# Mutations in a nanobody directed at a DUF1849 protein

The target is a DUF1849 domain-containing protein from Roseobacteraceae.

Target sequence: MLKTVLSALFILTAQAAAADYATIKSVRATQKGGLWSFTVTISHEDRGWEHFSDAWRVVDKTGKQIAIRELIHPHVDEQPLTRSLSGIDLPDNMKEVGIQVRDTVGGWNPEIKRVPLK

Starting nanobody, numbered sequentially rather than by an antibody scheme: QVQLQESGGGLVQAGGSLRLSCTTSGLTVSTINMSWFRQAPGEEREFVGAIAATGGYTDYADSVKGRFTISRDNAKNTFYLQMNSLKTEDTAVYYCAAIRPGQSMAERYIKYWGQGTQVTVSS

Folding the sequences together gives this model.
Amino acid sequence: MLKTVLSALFILTAQAAAADYATIKSVRATQKGGLWSFTVTISHEDRGWEHFSDAWRVVDKTGKQIAIRELIHPHVDEQPLTRSLSGIDLPDNMKEVGIQVRDTVGGWNPEIKRVPLK
Amino acid sequence: QVQLQESGGGLVQAGGSLRLSCTTSGLTVSTINMSWFRQAPGEEREFVGAIAATGGYTDYADSVKGRFTISRDNAKNTFYLQMNSLKTEDTAVYYCAAIRPGQSMAERYIKYWGQGTQVTVSS
Repeated sequence: MLKTVLSALFILTAQAAAADYATIKSVRATQKGGLWSFTVTISHEDRGWEHFSDAWRVVDKTGKQIAIRELIHPHVDEQPLTRSLSGIDLPDNMKEVGIQVRDTVGGWNPEIKRVPLK
Repeated sequence: QVQLQESGGGLVQAGGSLRLSCTTSGLTVSTINMSWFRQAPGEEREFVGAIAATGGYTDYADSVKGRFTISRDNAKNTFYLQMNSLKTEDTAVYYCAAIRPGQSMAERYIKYWGQGTQVTVSS
């Protein structure tokens, strides 16, 4: 009985911490003139300069950063937020990339959105 | 050793234009994110606009979009804020601030601030 109560309390605190990551809602990848562009929509409860989504990035299959799009300032009233990054030169044989989003408190969301390159 | 210094402030009539400069030393402007903030008397400091190191992307507060433009000159190690169609509500002390790429952009984590330059817009 006592162990069960402590376990429930422990679970509640862990869930609250995980709820603050910014999330990716959609990604569109397009190619023009041999260069890639990504249009990424994210969602986060931006609270102002104390806690906001401040970047998303393109990563390779190993998780290494290829490119970063900084979101610059809080967007409390503009959520979901859509921004683009262009001019990315990728190897012709690369079949997909990952997209990750960062917030100023939780850091990079460990979930990587895989995006096929057509 | 890192210093940011604003200049170009002054008195201007509504509808007029000013260009602010932020000269940097100890930092290379092509490698940093730079933001302009402003503070009117009795108010909290508010974000005006910024330019990202990577790609030179800009973003602006809604109150200044279409009127203000941020740029940089790598040769002069200087950032600019071009302010057009000025309104009396643009009256404030304007500050530049710098953050290295990849670091948190939260205001309390902004490590480098200028001293500010006064902009006064008269009707």

All structures and binding outcomes described here are computed predictions, and none has been measured.

## Step 1: D59N

Asp59, in the binder's CDR2, forms a salt bridge with target Arg83, hydrogen-bonds to target His73 and His75, and rests against His73. D59N is best regarded as a large downgrade to predicted binding, and the starting design remains the parent. No reliable bound arrangement emerges for the variant. Asparagine has nearly the shape of aspartate but lacks its charge, which suggests that this arginine and histidine cluster needs a carboxylate.

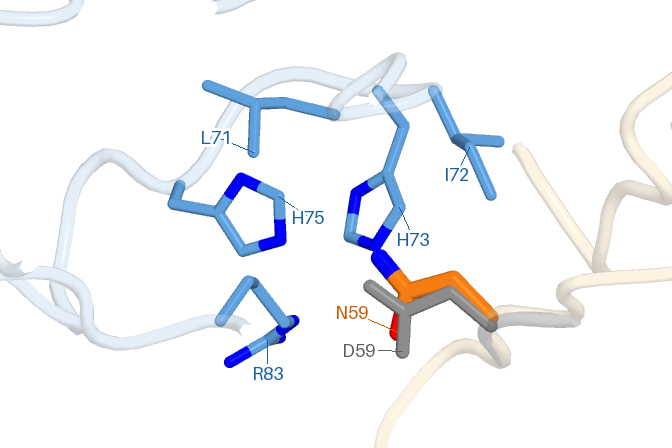
D59N overlaid on the parent's pose, with the old side chain in gray, the new one in orange, and target residues including His73, His75 and Arg83 in blue. The close-ups each come from a single predicted structure, whose polar contacts are dashed; the discussion ignores those that don't recur across predictions.

## Step 2: T54I/I99N/Y109R

Binder Thr54, in CDR2, only grazes target Ile68, while Ile99 and Tyr109 in CDR3 make no consistent target contact. T54I/I99N/Y109R leaves the modelled hold on the target tighter, and the variant becomes the parent.

Ile54 now packs against target Ile68. The binder also repositions, bringing its Arg108 into a salt bridge with target Asp54 and against the like-charged target Arg102. The new hydrophobic contact plausibly helps, but this step cannot apportion credit among the three mutations.

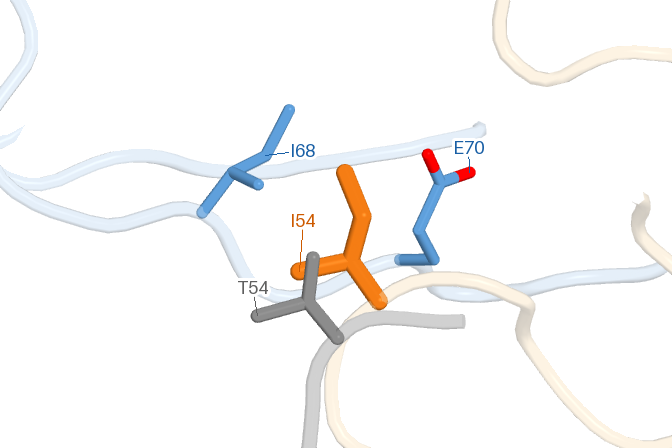
T54I beside target Ile68 and Glu70.

## Step 3: Y57F

Tyr57, in CDR2, lies against target Arg69 and Leu85 and hydrogen-bonds to the backbone of target Ser86. The Y57F variant is dropped, as it is predicted to bind worse than the parent. Phe57 retains the packing but has no hydroxyl to offer the target backbone, so the missing hydrogen bond is the likely cost.

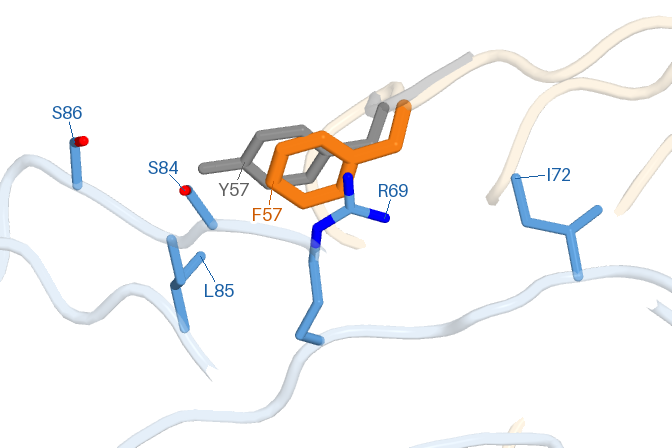
Y57F with target Arg69, Leu85 and Ser86.

## Step 4: I54S

The parent's Ile54 sits against target Ile68. By prediction, I54S likely makes the nanobody a much looser binder, so isoleucine stays. Ser54 scarcely reaches target Ile68, and binder Ile110 loses its contact with target Trp49. A small polar side chain appears to be a poor partner for Ile68 in this pose, consistent with the marginal contact made earlier by threonine.

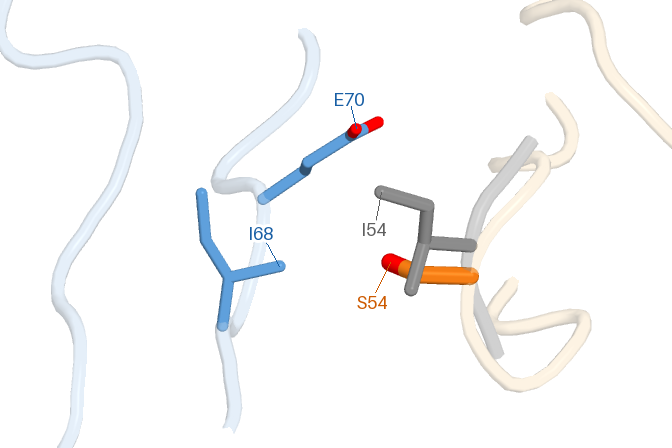
I54S beside target Ile68 and Glu70.

## Step 5: Y57H

Binder Tyr57 spans target Arg69 and Leu85 and bonds to the Ser86 backbone. Introducing Y57H gives a decline in predicted binding, and the parent is retained. His57 still touches target Arg69 but loses both Leu85 and the hydrogen bond, probably because the smaller ring falls short. A hydrogen bond gained between the backbone of binder Gly102 and target Arg102 does not appear to compensate.

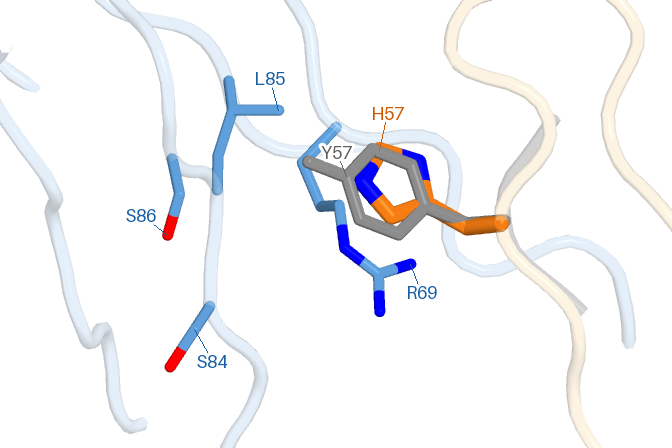
Y57H with target Arg69, Ser84, Leu85 and Ser86.

## Step 6: A52L/Y57Q/R100H

In the parent, CDR2 Ala52 touches target Ile72, Tyr57 engages target Arg69, Leu85 and Ser86, and CDR3 Arg100 has no persistent partner on the target. A52L/Y57Q/R100H amounts to a downgrade in computed binding and is not carried forward.

Leu52 reaches target Glu70 as well as Ile72, whereas Gln57 keeps only target Arg69. In a shifted pose, binder Phe47 and Asp59 meet target Ile72, and the binder's Gly102 backbone bonds to target Glu70. Binder Ala50, Ile54 and Met105 lose their packing with target Ile72, Ile68 and Thr104, respectively. Removal of the tyrosine would fit the earlier results at position 57, although it is not isolated here.

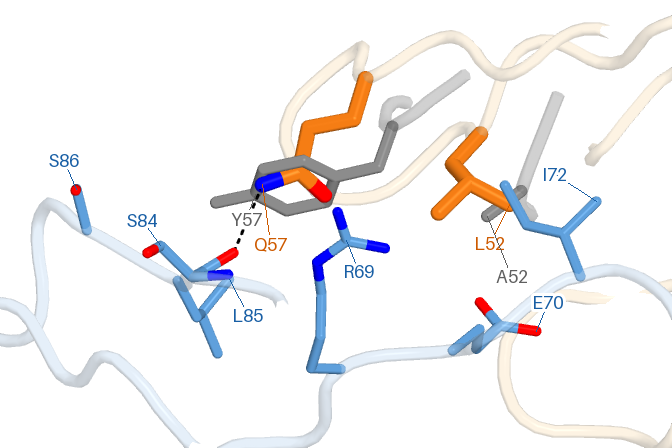
Y57Q and A52L with target Arg69, Glu70, Ile72, Leu85 and Ser86.

## Step 7: A50L

The methyl group of Ala50, in CDR2, rests on target Ile72. A50L leaves the predicted hold far looser than the parent's and is discarded. The variant cannot be placed on the target with confidence. Leucine suits an isoleucine neighbour chemically, so lack of room is the more likely problem.

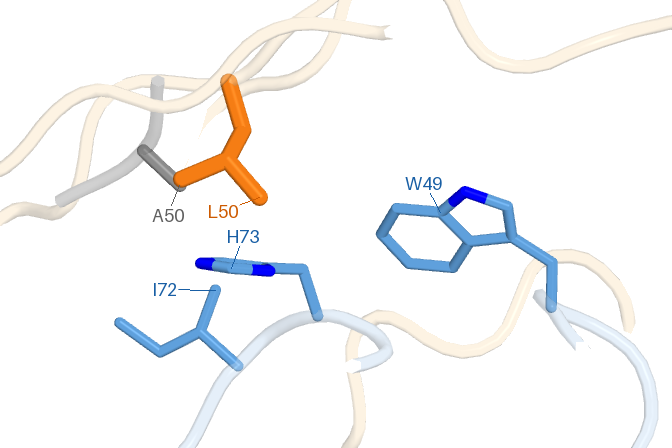
A50L with target Trp49, Ile72 and His73.

## Step 8: A52L

Binder Ala52, which contacts target Ile72, is now mutated alone. The A52L variant is kept as the new parent, since it is predicted to bind better.

Leu52 covers both target Glu70 and Ile72, and probably fills space that alanine leaves open. As the pose adjusts, binder Phe47 and Asp59 pick up target Ile72, and binder Tyr57 bonds to the backbone of target Ser84. Binder Ala50, Ile54 and Met105 again give up their packing, so close contact with target Ile68 seems dispensable in this arrangement. The decline in step 6 therefore points to Y57Q, R100H or both.

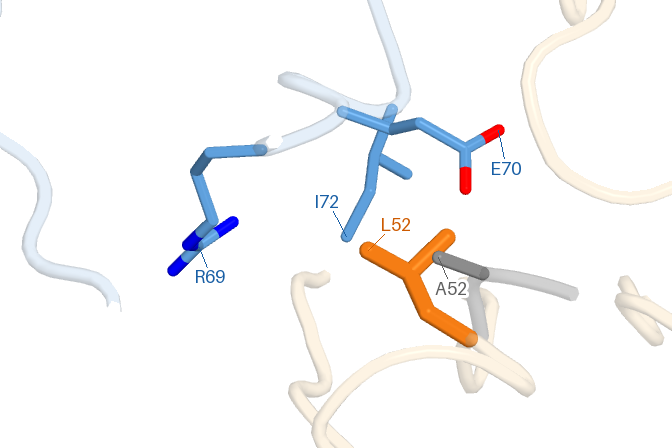
A52L with target Arg69, Glu70 and Ile72.

## Step 9: L52P/I54T/D59R

Binder Leu52 lies on target Glu70 and Ile72, and Ile54 now only brushes target Ile68 and Glu70. Binder Asp59 touches target Ile72 alongside its bonds to His73, His75 and Arg83. L52P/I54T/D59R is expected to make a far looser binder, and the parent stands.

No well-defined complex is obtained. Arginine would face a like charge at target Arg83, and proline could distort CDR2, but the effects of the three mutations cannot be separated.

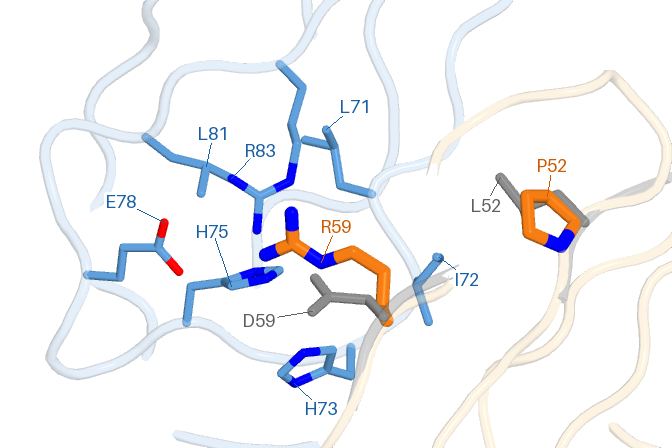
D59R and L52P overlaid on the parent's pose, with target Ile72, His73, His75 and Arg83.

## Step 10: D59Y

Binder Asp59 links target His73, His75 and Arg83 and leans on Ile72. Introducing D59Y produces a steep decline in modelled binding, and aspartate is retained. The variant has no dependable pose. Tyrosine could in principle stack with histidine or arginine, but here it probably cannot replace the charge pairing and may also crowd the site.

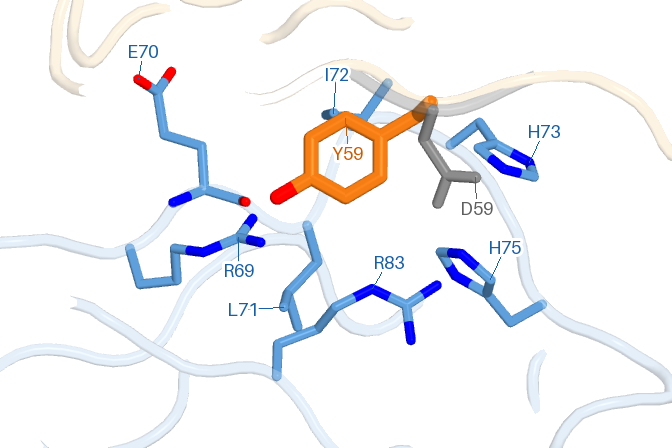
D59Y overlaid on the parent's pose, near target Ile72, His73, His75 and Arg83.

## Step 11: D59I

Besides its polar bonds, binder Asp59 packs against target Ile72 and His73, and this step substitutes an aliphatic side chain. D59I represents a large downgrade to predicted binding and is rejected. Again, no convincing binding mode is found. Amide, aromatic and aliphatic replacements all fare badly, so loss of the carboxylate is the simplest shared explanation.

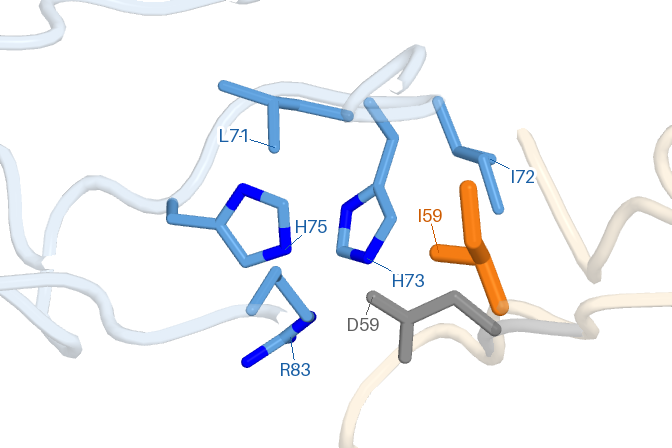
D59I overlaid on the parent's pose, with target Leu71, Ile72, His73, His75 and Arg83.

## Step 12: I110F

Ile110, in CDR3, makes no lasting target contact in the current parent. I110F leaves the computed hold on the target tighter, and this variant becomes the parent.

Phe110 packs against target Trp49, as binder Arg108 now does too. In addition, the backbone of binder Gln103 bonds to target Arg102, and binder Met105 meets target Asp54. The larger aromatic side chain probably reaches the indole more readily than isoleucine does, and may help settle the rest of CDR3.

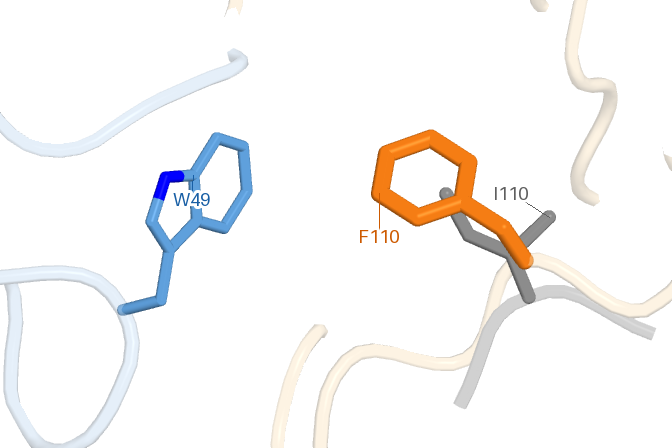
I110F beside target Trp49.

## Step 13: Q103E

Gln103, in CDR3, hydrogen-bonds to target Arg102 through its backbone. The Q103E variant shows no clear gain or loss in predicted binding, so the parent keeps glutamine. Glu103 makes the same backbone bond and forms no salt bridge. The side chain likely matters little because the contact belongs to the main chain.

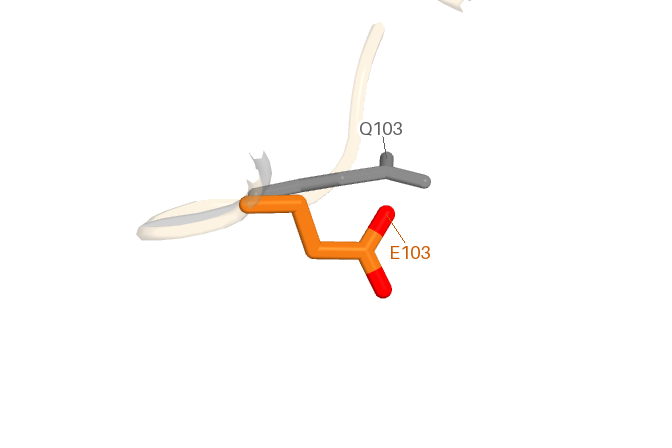
Q103E, with no target residue near enough to be drawn.

## Step 14: L52K/Y57V/D59T

Within CDR2, Leu52 contacts target Glu70 and Ile72, Tyr57 contacts target Arg69, Leu85 and Ser86, and Asp59 contacts target His73, His75 and Arg83. L52K/Y57V/D59T is predicted to make the nanobody a much looser binder than the parent and is set aside. Its placement on the target is uncertain. Losing both the tyrosine and the carboxylate could account for this, and the effect of lysine alone remains unknown.

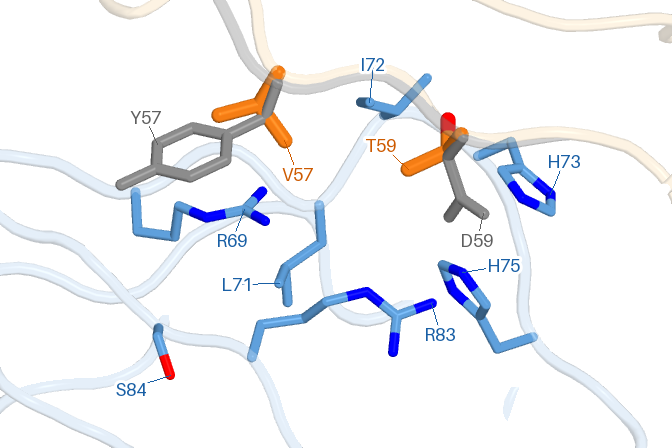
D59T and Y57V overlaid on the parent's pose, with target Arg69, His73, His75 and Arg83.

## Step 15: L52N/G102A/F110G

Binder Leu52 rests on target Glu70 and Ile72. In CDR3, the Gly102 backbone bonds to target Glu70 and Arg102, and Phe110 lies against target Trp49. Introducing L52N/G102A/F110G brings a sharp decline in predicted binding, and the parent is unchanged.

The variant yields no trustworthy complex. Two hydrophobic side chains are removed, and alanine may disfavor a loop conformation open to glycine, but no single mutation can be blamed.

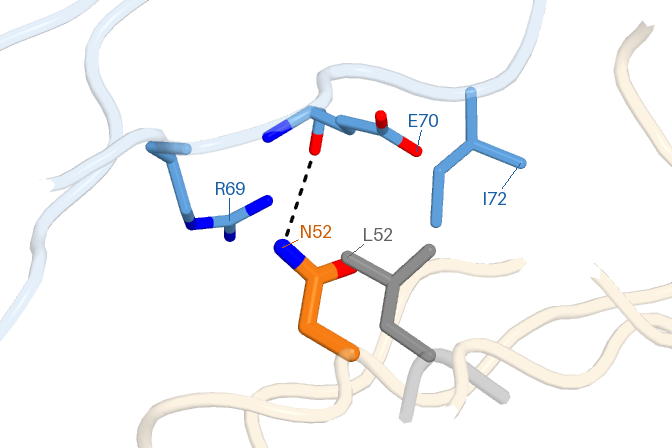
L52N with target Arg69, Glu70 and Ile72.

## The design carrying A52L/T54I/I99N/Y109R/I110F

The best design combines the mutations of steps 2, 8 and 12. It has a confidently modelled interface and is predicted to bind far better than the starting nanobody.

Final sequence: QVQLQESGGGLVQAGGSLRLSCTTSGLTVSTINMSWFRQAPGEEREFVGAILAIGGYTDYADSVKGRFTISRDNAKNTFYLQMNSLKTEDTAVYYCAANRPGQSMAERRFKYWGQGTQVTVSS

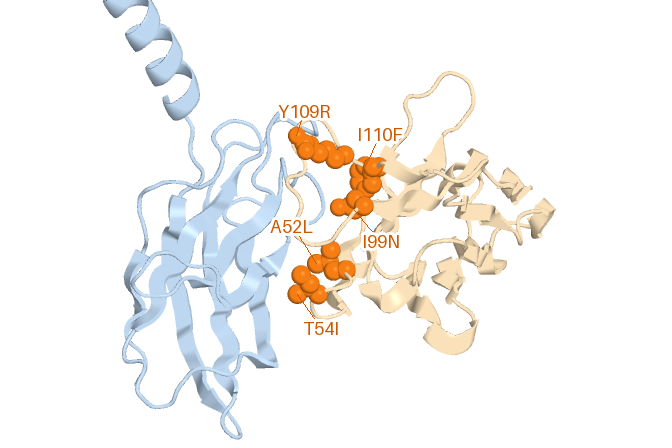
The whole final complex, with the target in pale blue, the binder in pale orange and side chains that differ from the start as orange spheres.

## What the predictions favor against this target

In CDR2, the predictions favor aspartate at 59, facing target His73, His75 and Arg83, and tyrosine at 57, whose ring packs while its hydroxyl reaches the target backbone. Hydrophobic size is position-specific near target Ile72: leucine is preferred at binder position 52, but alanine at 50. Isoleucine is favored over serine at 54, although that comparison predates Leu52.

Target Trp49 favors aromatic neighbours, supplied by framework Phe37 and Phe47 and by CDR3 Phe110. Binder Asn33 and the Gly102 backbone hydrogen-bond to target Glu70, while the binder's Gly102 and Gln103 backbones engage target Arg102. The individual worth of these bonds is untested, and a negative charge at binder position 103 brings no evident benefit.

The changes to avoid, according to the predictions, are replacing the binder's Asp59, trimming Tyr57, adding bulk at 50 and placing a small polar residue at 54.